# Minibinder designs against UDP-N-acetyl-D-glucosamine 6-dehydrogenase from Enterobacterales

Target sequence: MCVITNAKTAEMCKLTENSFCDINIAFANELSLFCAEQGINVWELINLANRHPRVNILQPGPGVGGHFIAVDPWFIVAQNPKQSRLIQKARLVNDRKPIWMFDQVKTILADCLTETSKRANEIKIACFGLRFSL

Starting binder sequence: MTRILNFGNIAVVISDDDDELDKLSDEVEEKLKEEAEKIKIYDDDDDYEVEGFVVDADNIDALMEIFIEAARAQ

Predicted structure:
């Protein structure tokens, strides 16, 4: 059954879709940080949880999101910050994940430099990740 | 000396031994490919792939840009 709607509602629909995706990505990203500390495979956990008919957890990523997903939540927050607290927190979680990861790498590198007494140019850092292609 | 940081969908290997780095990097990449194949089975989505990058630790600030750029590719 189709519902005819006004232009304001139709424009808000896209912002709502992007904000919902951002919140789901943030949940997955926060879960991935927890799983990393607990030694849990977050992909397996998400697949098992998604067997529940009302659960559809999105896949975690580096934390920032795509062009419109990262920007659209802030547009909603700017209109009414007091009524968009969940949307704001989700965006902050996604913005913080790459920073948190970088801080973890810096901490371990500092330990490595102290332990080995080597210079930073004598140590290499390789980074590997799953990314959505296309 | 070698350290591995596992962030789930991203793994980082820190090493002062090029041979150990190469070997562990191959192991990490293979494990991530195995996870990507599991996703295809469950999600019927074959768009996931493994990407890798290596920097000298004195250029560690470039890693932040890599993390951010990888996020935007999603």
């Amino acid at each position: 059954m189709c519902v005819i709607t006004n232009a304001k509602t139709a424009e808000m629909c896209k912002l709502t879709e992007n904000s919902f995706c951002d919140i789901n990505i943030a949940f997955a990203n926060e879960l991935s940080l927890f799983c990393a500390e607990q030694g849990i495979n977050v992909w397996e956990l998400i697949n098992l949880a998604n067997r529940h008919p009302r659960v559809n957890i999105l896949q975690p990523g580096p934390g920032v999101g795509g062009h419109f997903i990262a920007v659209d939540p802030w547009f909603i927050v700017a209109q009414n910050p007091k009524q968009s607290r969940l949307i704001q927190k989700a965006r902050l979680v996604n913005d913080r994940k790459p920073i948190w990861m970088f801080d973890q790498v810096k901490t371990i590198l500092a330990d490595c430099l102290t332990e080995t007494s080597k210079r930073a140019n004598e140590i290499k850092i390789a980074c590997f990740g799953l990314r959505f292609s296309l | 000396m070698t350290r591995i940081l596992n962030f789930g969908n991203i793994a980082v290997v820190i090493s002062d031994d090029d041979d150990e780095l190469d070997k562990l990097s191959d192991e990490v990449e293979e494990k991530l490919k195995e996870e990507a194949e599991k996703i295809k089975i469950y999600d019927d989505d074959d768009d996931y792939e493994v990407e890798g990058f290596v920097v000298d630790a004195d250029n560690i600030d470039a890693l932040m840009e890599i993390f951010i750029e990888a996020a935007r590719a999603q």

All structures and effects described here come from computational prediction and may not reflect real binding.

## L5S, N6V, I14D and S25Y

Predicted engagement of the target falls sharply with L5S, N6V, I14D and S25Y, and no reliable bound pose remains. In the starting binder, Leu5 and Ile14 lie on neighbouring strands and cover a greasy target patch of Val105, Ile108 and Ile125. Ser25 rests against target Phe128, while Asn6 has no lasting contact. Putting a hydroxyl and a charge on the greasy patch is a plausible cause, though the four edits cannot be separated. The starting binder remains the parent sequence.

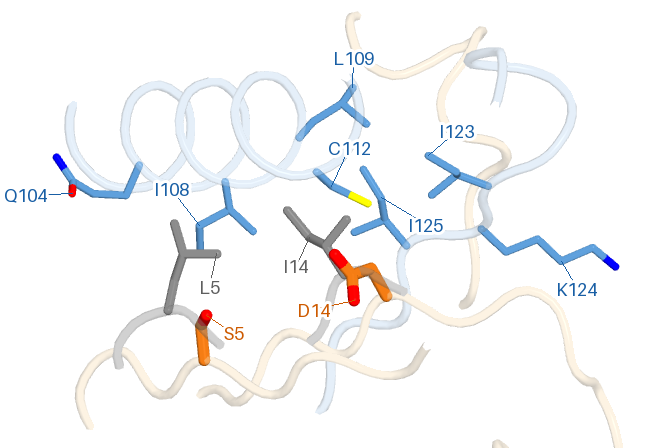
Binder edits I14D and L5S near target Gln104, Ile108 and Ile125, with old side chains in gray, new ones in orange and target residues in blue. Dashes in these pictures mark polar contacts in a single prediction; the text goes by what most predictions agree on, which may be fewer bonds.

## S15T, E51L, V54T and L63I

As modelled, S15T, E51L, V54T and L63I together are a non-event for binding. The binder's strand positions 15 and 51 keep their backbone hydrogen bonds to target Lys124 and Gly129. Leu51 gives up the salt bridge to target Arg131, but binder Glu49 takes it over. Thr54 keeps valine's contacts, and Ile63 trades target Val105 for Ile125. The parent sequence is unchanged.

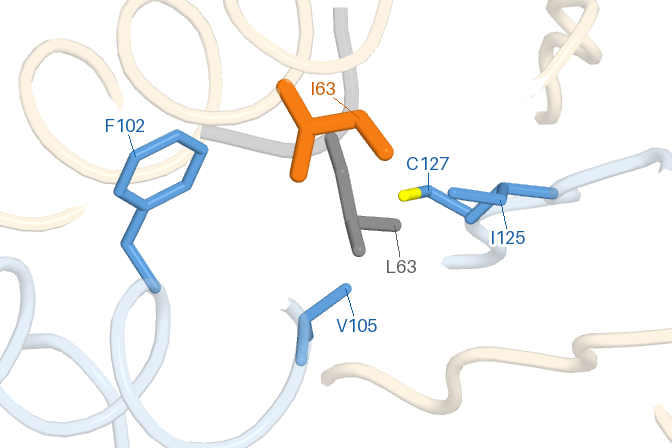
Binder edit L63I with target Phe102, Val105, Ile125 and Cys127.

## D16E, Y42H, Y48Q and V54L

Predicted affinity is flat for D16E, Y42H, Y48Q and V54L. In its binder loop, Glu16 preserves the charge and the salt bridge to target Lys118. His42 loses touch with target Asn47, Gln48 loses the hydrogen bond to target Gln59, and Leu54 keeps target Ala126 but not Lys124. The lost contacts appear to matter little, and the edits are dropped.

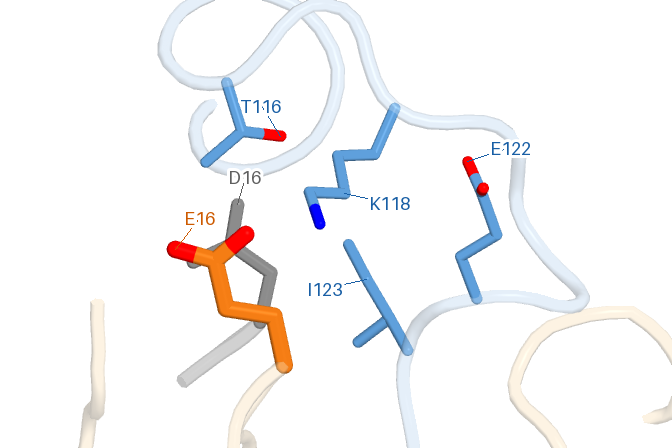
Binder edit D16E with target Thr116, Lys118, Glu122 and Ile123.

## G52S and Q74N

Computed engagement of the target persists unchanged with G52S and Q74N. Serine gives the binder's third strand a small side chain that meets target Phe128. At the binder's C-terminus, Asn74 leaves target Pro62 and only grazes Gly65, Gly66 and Ile69. Neither edit is kept.

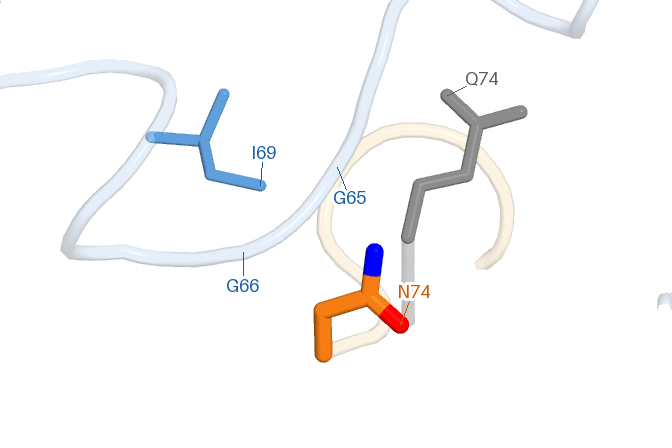
Binder edit Q74N with target Gly65, Gly66 and Ile69, the old binder overlaid on the new pose.

## E51L and A71Q

In the prediction, E51L with A71Q makes no real difference to binding. Binder Leu51 still lies against target Arg131, and Glu49 again supplies the salt bridge. In the binder's tail, Ala71 sits on target Pro62 and Val64, whereas Gln71 only brushes Gly66, Leu130 and Arg131. The parent sequence stands.

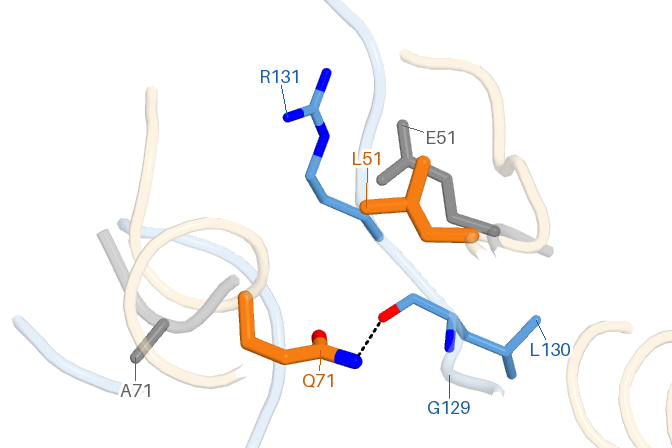
Binder edits A71Q and E51L with target Gly129, Leu130 and Arg131, the old binder overlaid on the new pose.

## A11G and E35T

Predicted affinity holds level with A11G and E35T. Binder position 11 pairs with target Phe128 through its backbone, which glycine can still do. On the binder's first helix, Thr35 settles against target Leu130, which glutamate hardly reaches. The added contact brings no net benefit, and the pair is set aside.

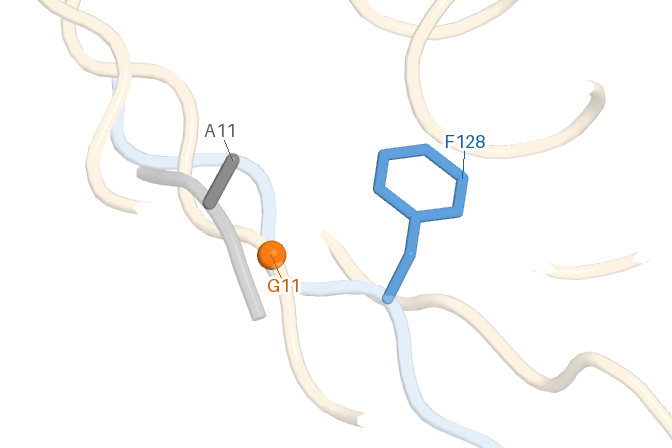
Binder edit A11G beside target Phe128.

## D45S and L63F

Modelled engagement is unchanged in the D45S and L63F variant. Binder loop position 45 makes no lasting contact with either side chain. On the second helix, Phe63 retains leucine's contacts with target Phe102, Val105 and Cys127 and adds Ile125. This hydrophobic site seems to accept a ring without rewarding it, and the parent sequence stays.

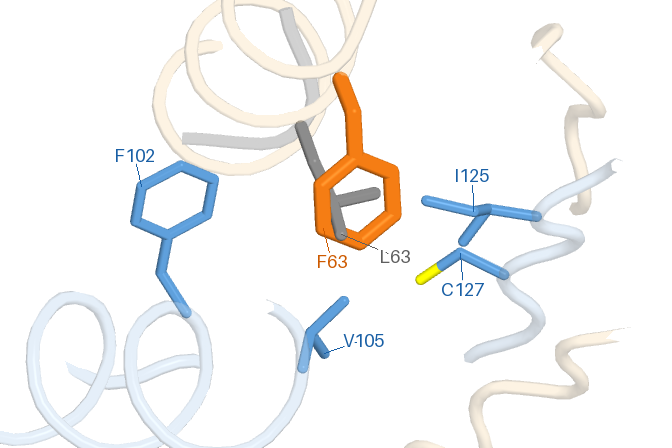
Binder edit L63F among target Phe102, Val105, Ile125 and Cys127.

## F53M and D58T

By prediction, F53M with D58T is a gain for binding. The edited positions keep their partners: binder Met53 pairs through its backbone with target Cys127, and loop residue Thr58 rests on target Ala120 and Asn121. Elsewhere, binder Asn6, Asp56 and Ile66 newly reach target Trp43, Asn121 and Cys127, respectively. A more flexible side chain at 53 or the loss of charge at 58 may let the binder settle better, but the contacts do not show which. This design becomes the parent sequence.

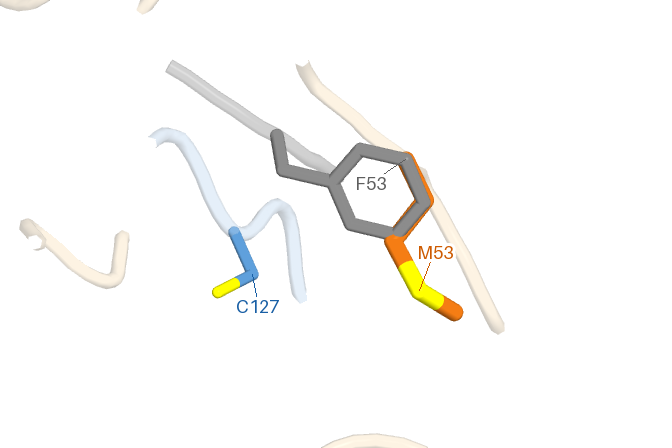
Binder edit F53M beside target Cys127.

## Y42Q and Y48F

Predicted affinity is steady with Y42Q and Y48F. Binder Tyr42 only skims target Cys21 in this parent sequence, and Gln42 finds no regular partner. On the third strand, Phe48 keeps the contact with target Phe132 and adds Arg131, so the tyrosine hydroxyl looks dispensable. The edits are not carried forward.

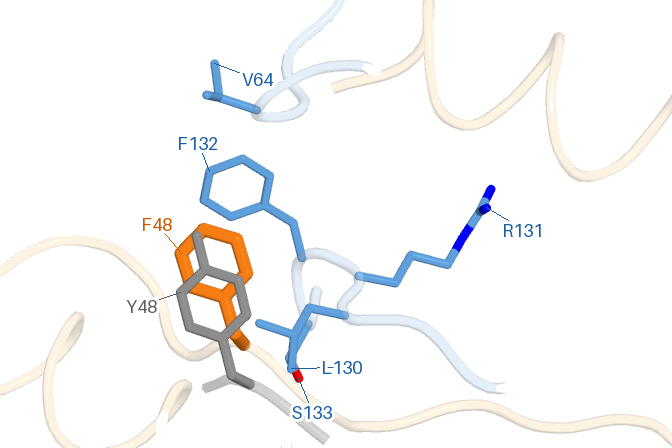
Binder edit Y48F with target Val64, Leu130, Arg131, Phe132 and Ser133.

## Y42V and E49L

Expected engagement of the target stays the same with Y42V and E49L. Binder Val42 makes no lasting contact. Strand residue Leu49 reproduces glutamate's backbone hydrogen bond to target Arg131 and its contact with Ser133, neither of which needs a charge. The parent sequence is retained.

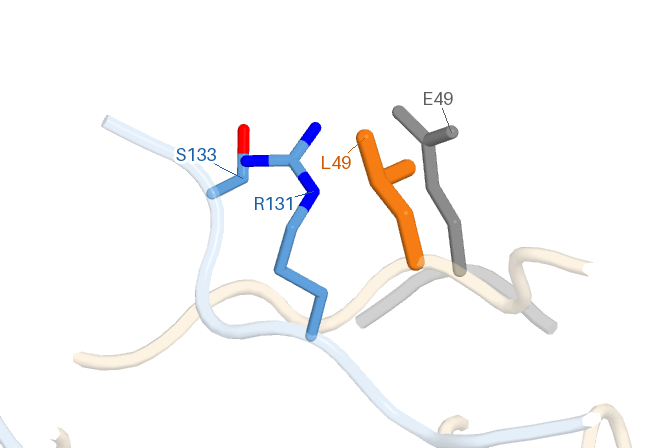
Binder edit E49L with target Arg131 and Ser133.

## I14W and D56M

As modelled, I14W with D56M is a heavy loss for binding, leaving no trustworthy pose. Binder Ile14 had fitted among target Ile108, Leu109 and Ile125, and Asp56 had touched target Asn121. Tryptophan is hydrophobic but may be too bulky for that space, and could disrupt the adjacent strand pairing. D56M may also contribute, and both edits are discarded.

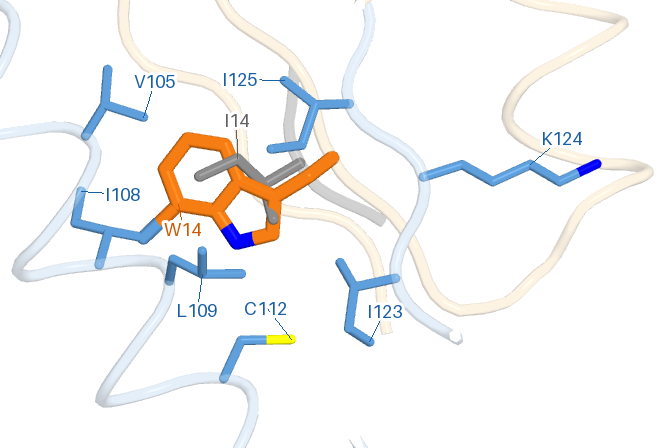
Binder edit I14W among target Val105, Ile108, Leu109, Cys112 and Ile125.

## I10M and E29M

Predicted affinity is flat for I10M and E29M. On the binder's second strand, Met10 keeps target Pro62 but leaves Met101 for Cys127, Gly129 and Phe132. Helix residue Met29 reaches target Phe128, which glutamate does not hold steadily in this parent sequence. Contacts lost at binder Asp46, Leu63 and Ile66 may offset these additions, and the pair is dropped.

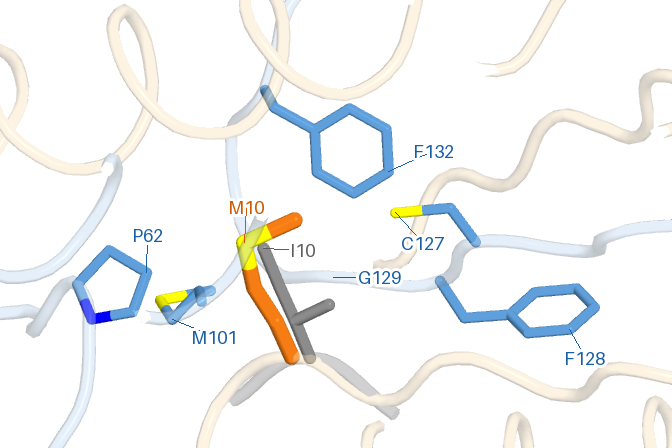
Binder edit I10M with target Pro62, Met101, Cys127, Gly129 and Phe132.

## L5Y and E29L

Predicted engagement of the target wanes with L5Y and E29L. Binder Leu5 spans Gln104, Val105 and Ile108 on a target helix, while Tyr5 touches only Ile108. Nearby binder residues Arg3, Asn6 and Ile14 also lose contacts. Leu29 meets target Phe128 just as the tolerated Met29 does, so a poorly fitting ring at position 5 is the likelier cause. The parent sequence stays.

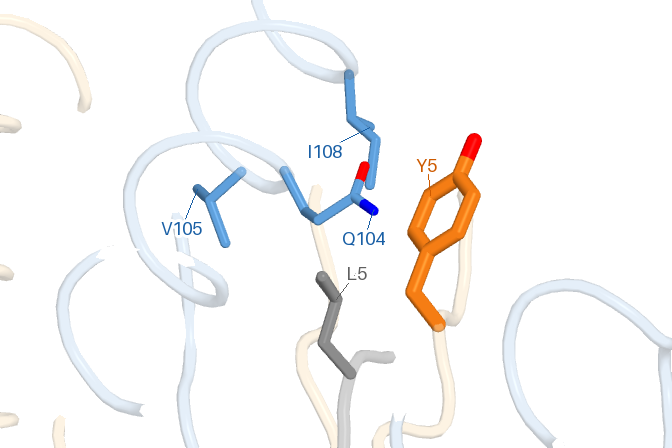
Binder edit L5Y with target Gln104, Val105 and Ile108.

## V13I and D18E

In the model, V13I with D18E is a non-event for binding. Binder Ile13 keeps the backbone hydrogen bond to target Ala126. At the start of the first helix, Glu18 loses aspartate's salt bridge to target Lys124, which suggests that this charge pair contributes little. Neither edit is adopted.

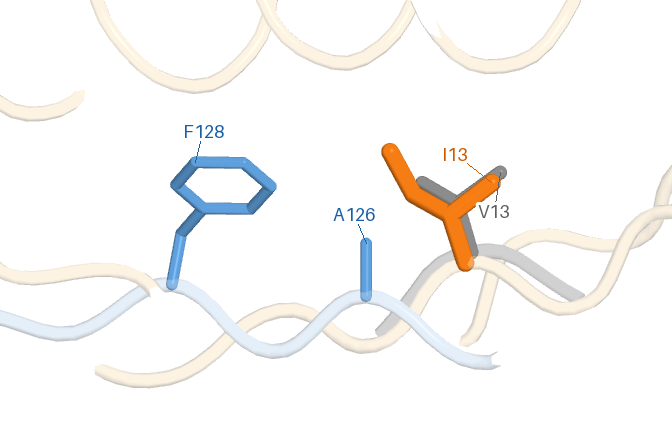
Binder edit V13I with target Ala126 and Phe128.

## V13L and E51D

Computed affinity is level for V13L and E51D. Binder Leu13 keeps the strand pairing and adds side-chain contact with target Ala126 and Phe128. The shorter Asp51 retains the salt bridge to target Arg131 but no longer lies along its side chain. The parent sequence is unchanged.

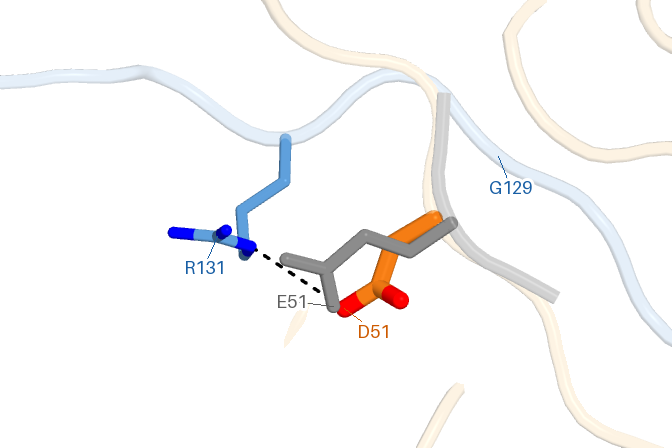
Binder edit E51D with target Gly129 and Arg131.

## I10V, Y42Q, E51L and M64Y

Predicted engagement of the target intensifies with I10V, Y42Q, E51L and M64Y. Binder Val10 holds target Pro62 and Met101 with a smaller side chain, and Gln42 has no regular contact. Leu51 rests on target Arg131 while binder Glu49 forms the salt bridge. On the second helix, Tyr64 keeps target Phe102 but loses Ile99.

Y42Q and E51L each appear in earlier neutral designs, which points tentatively to I10V, M64Y or the combination. The contacts offer no clear explanation. All four edits enter the parent sequence.

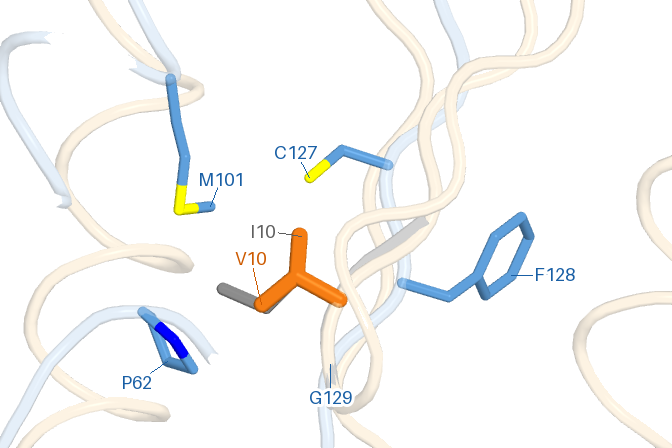
Binder edit I10V with target Pro62, Met101, Cys127, Phe128 and Gly129.

## V13I and D47G

As predicted by the model, V13I with D47G neither helps nor harms binding. Binder Ile13 again pairs with target Ala126. Loop residue Gly47 keeps the backbone pairing with target Ser133 and adds another hydrogen bond to it from its own backbone. The aspartate side chain seems unnecessary, but the parent sequence stands.

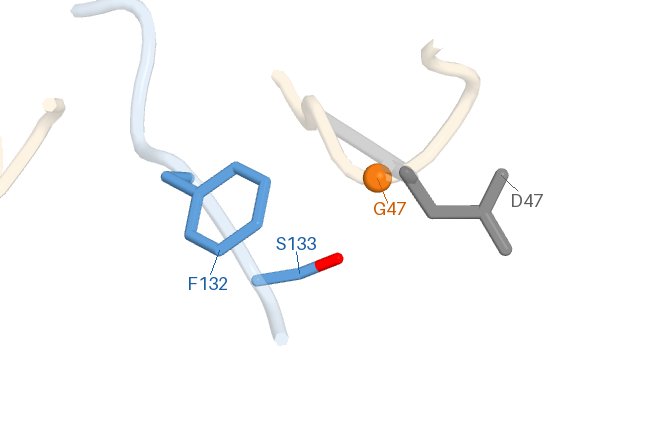
Binder edit D47G with target Phe132 and Ser133.

## E69Q and A71Q

Predicted affinity goes up with E69Q and A71Q. On the binder's second helix, Gln69 replaces a salt bridge to target Arg131 with a hydrogen bond. Gln71 hydrogen bonds to the backbone of target Pro62 and lies along the loop through Gly65, where alanine touches Pro62 and pairs with Gly65.

An amide suits the exposed backbone of a glycine-rich loop. However, A71Q brings no gain alongside E51L in the starting binder, so any benefit probably depends on E69Q or the other accumulated edits. Both edits are kept.

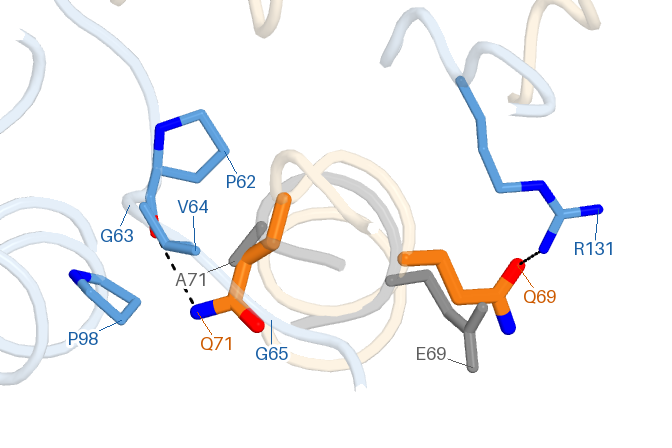
Binder edits A71Q and E69Q with target Pro62, Gly63, Val64, Gly65, Pro98 and Arg131.

## The best design

The best design carries I10V, Y42Q, E51L, F53M, D58T, M64Y, E69Q and A71Q. It is predicted to bind far better than the starting binder, with a confidently modelled interface.

Final binder sequence: MTRILNFGNVAVVISDDDDELDKLSDEVEEKLKEEAEKIKIQDDDDDYEVLGMVVDATNIDALYEIFIQAQRAQ

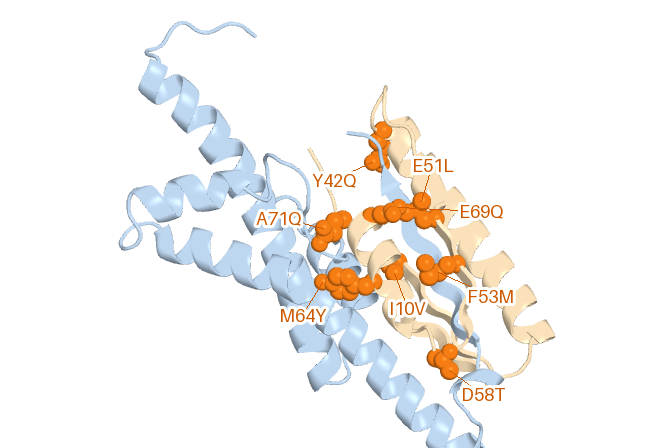
The final complex, with the target in pale blue, the binder in pale orange and side chains that differ from the start as orange spheres.

## What this target wants from a binder

The predictions favor a binder that pairs with both sides of the target strand from Lys124 to Arg131. Binder positions 11, 13 and 15 bond to one side, and 49, 51, 53 and 55 to the other. These are backbone bonds, and they survive varied side chains.

The target's hydrophobic face needs a closer fit. The predictions favor keeping medium-sized aliphatic residues at binder positions 5 and 14, against target Val105, Ile108 and Ile125. Every design with a predicted loss changes at least one of them, always alongside other edits, so polar, charged or bulky aromatic residues are best avoided there. Binder Phe7, Ala57, Ile60 and Phe67 also cover this face but are untested, while position 63 accepts leucine, isoleucine or phenylalanine.

The predicted gains come as sets: Met53 with Thr58, Val10 and Tyr64 with Gln42 and Leu51, and Gln69 with Gln71 beside target Arg131 and the Pro62 loop. The salt bridges from binder positions 18, 51 and 69 appear expendable, and extra contact with target Phe128 does not in itself predict tighter binding.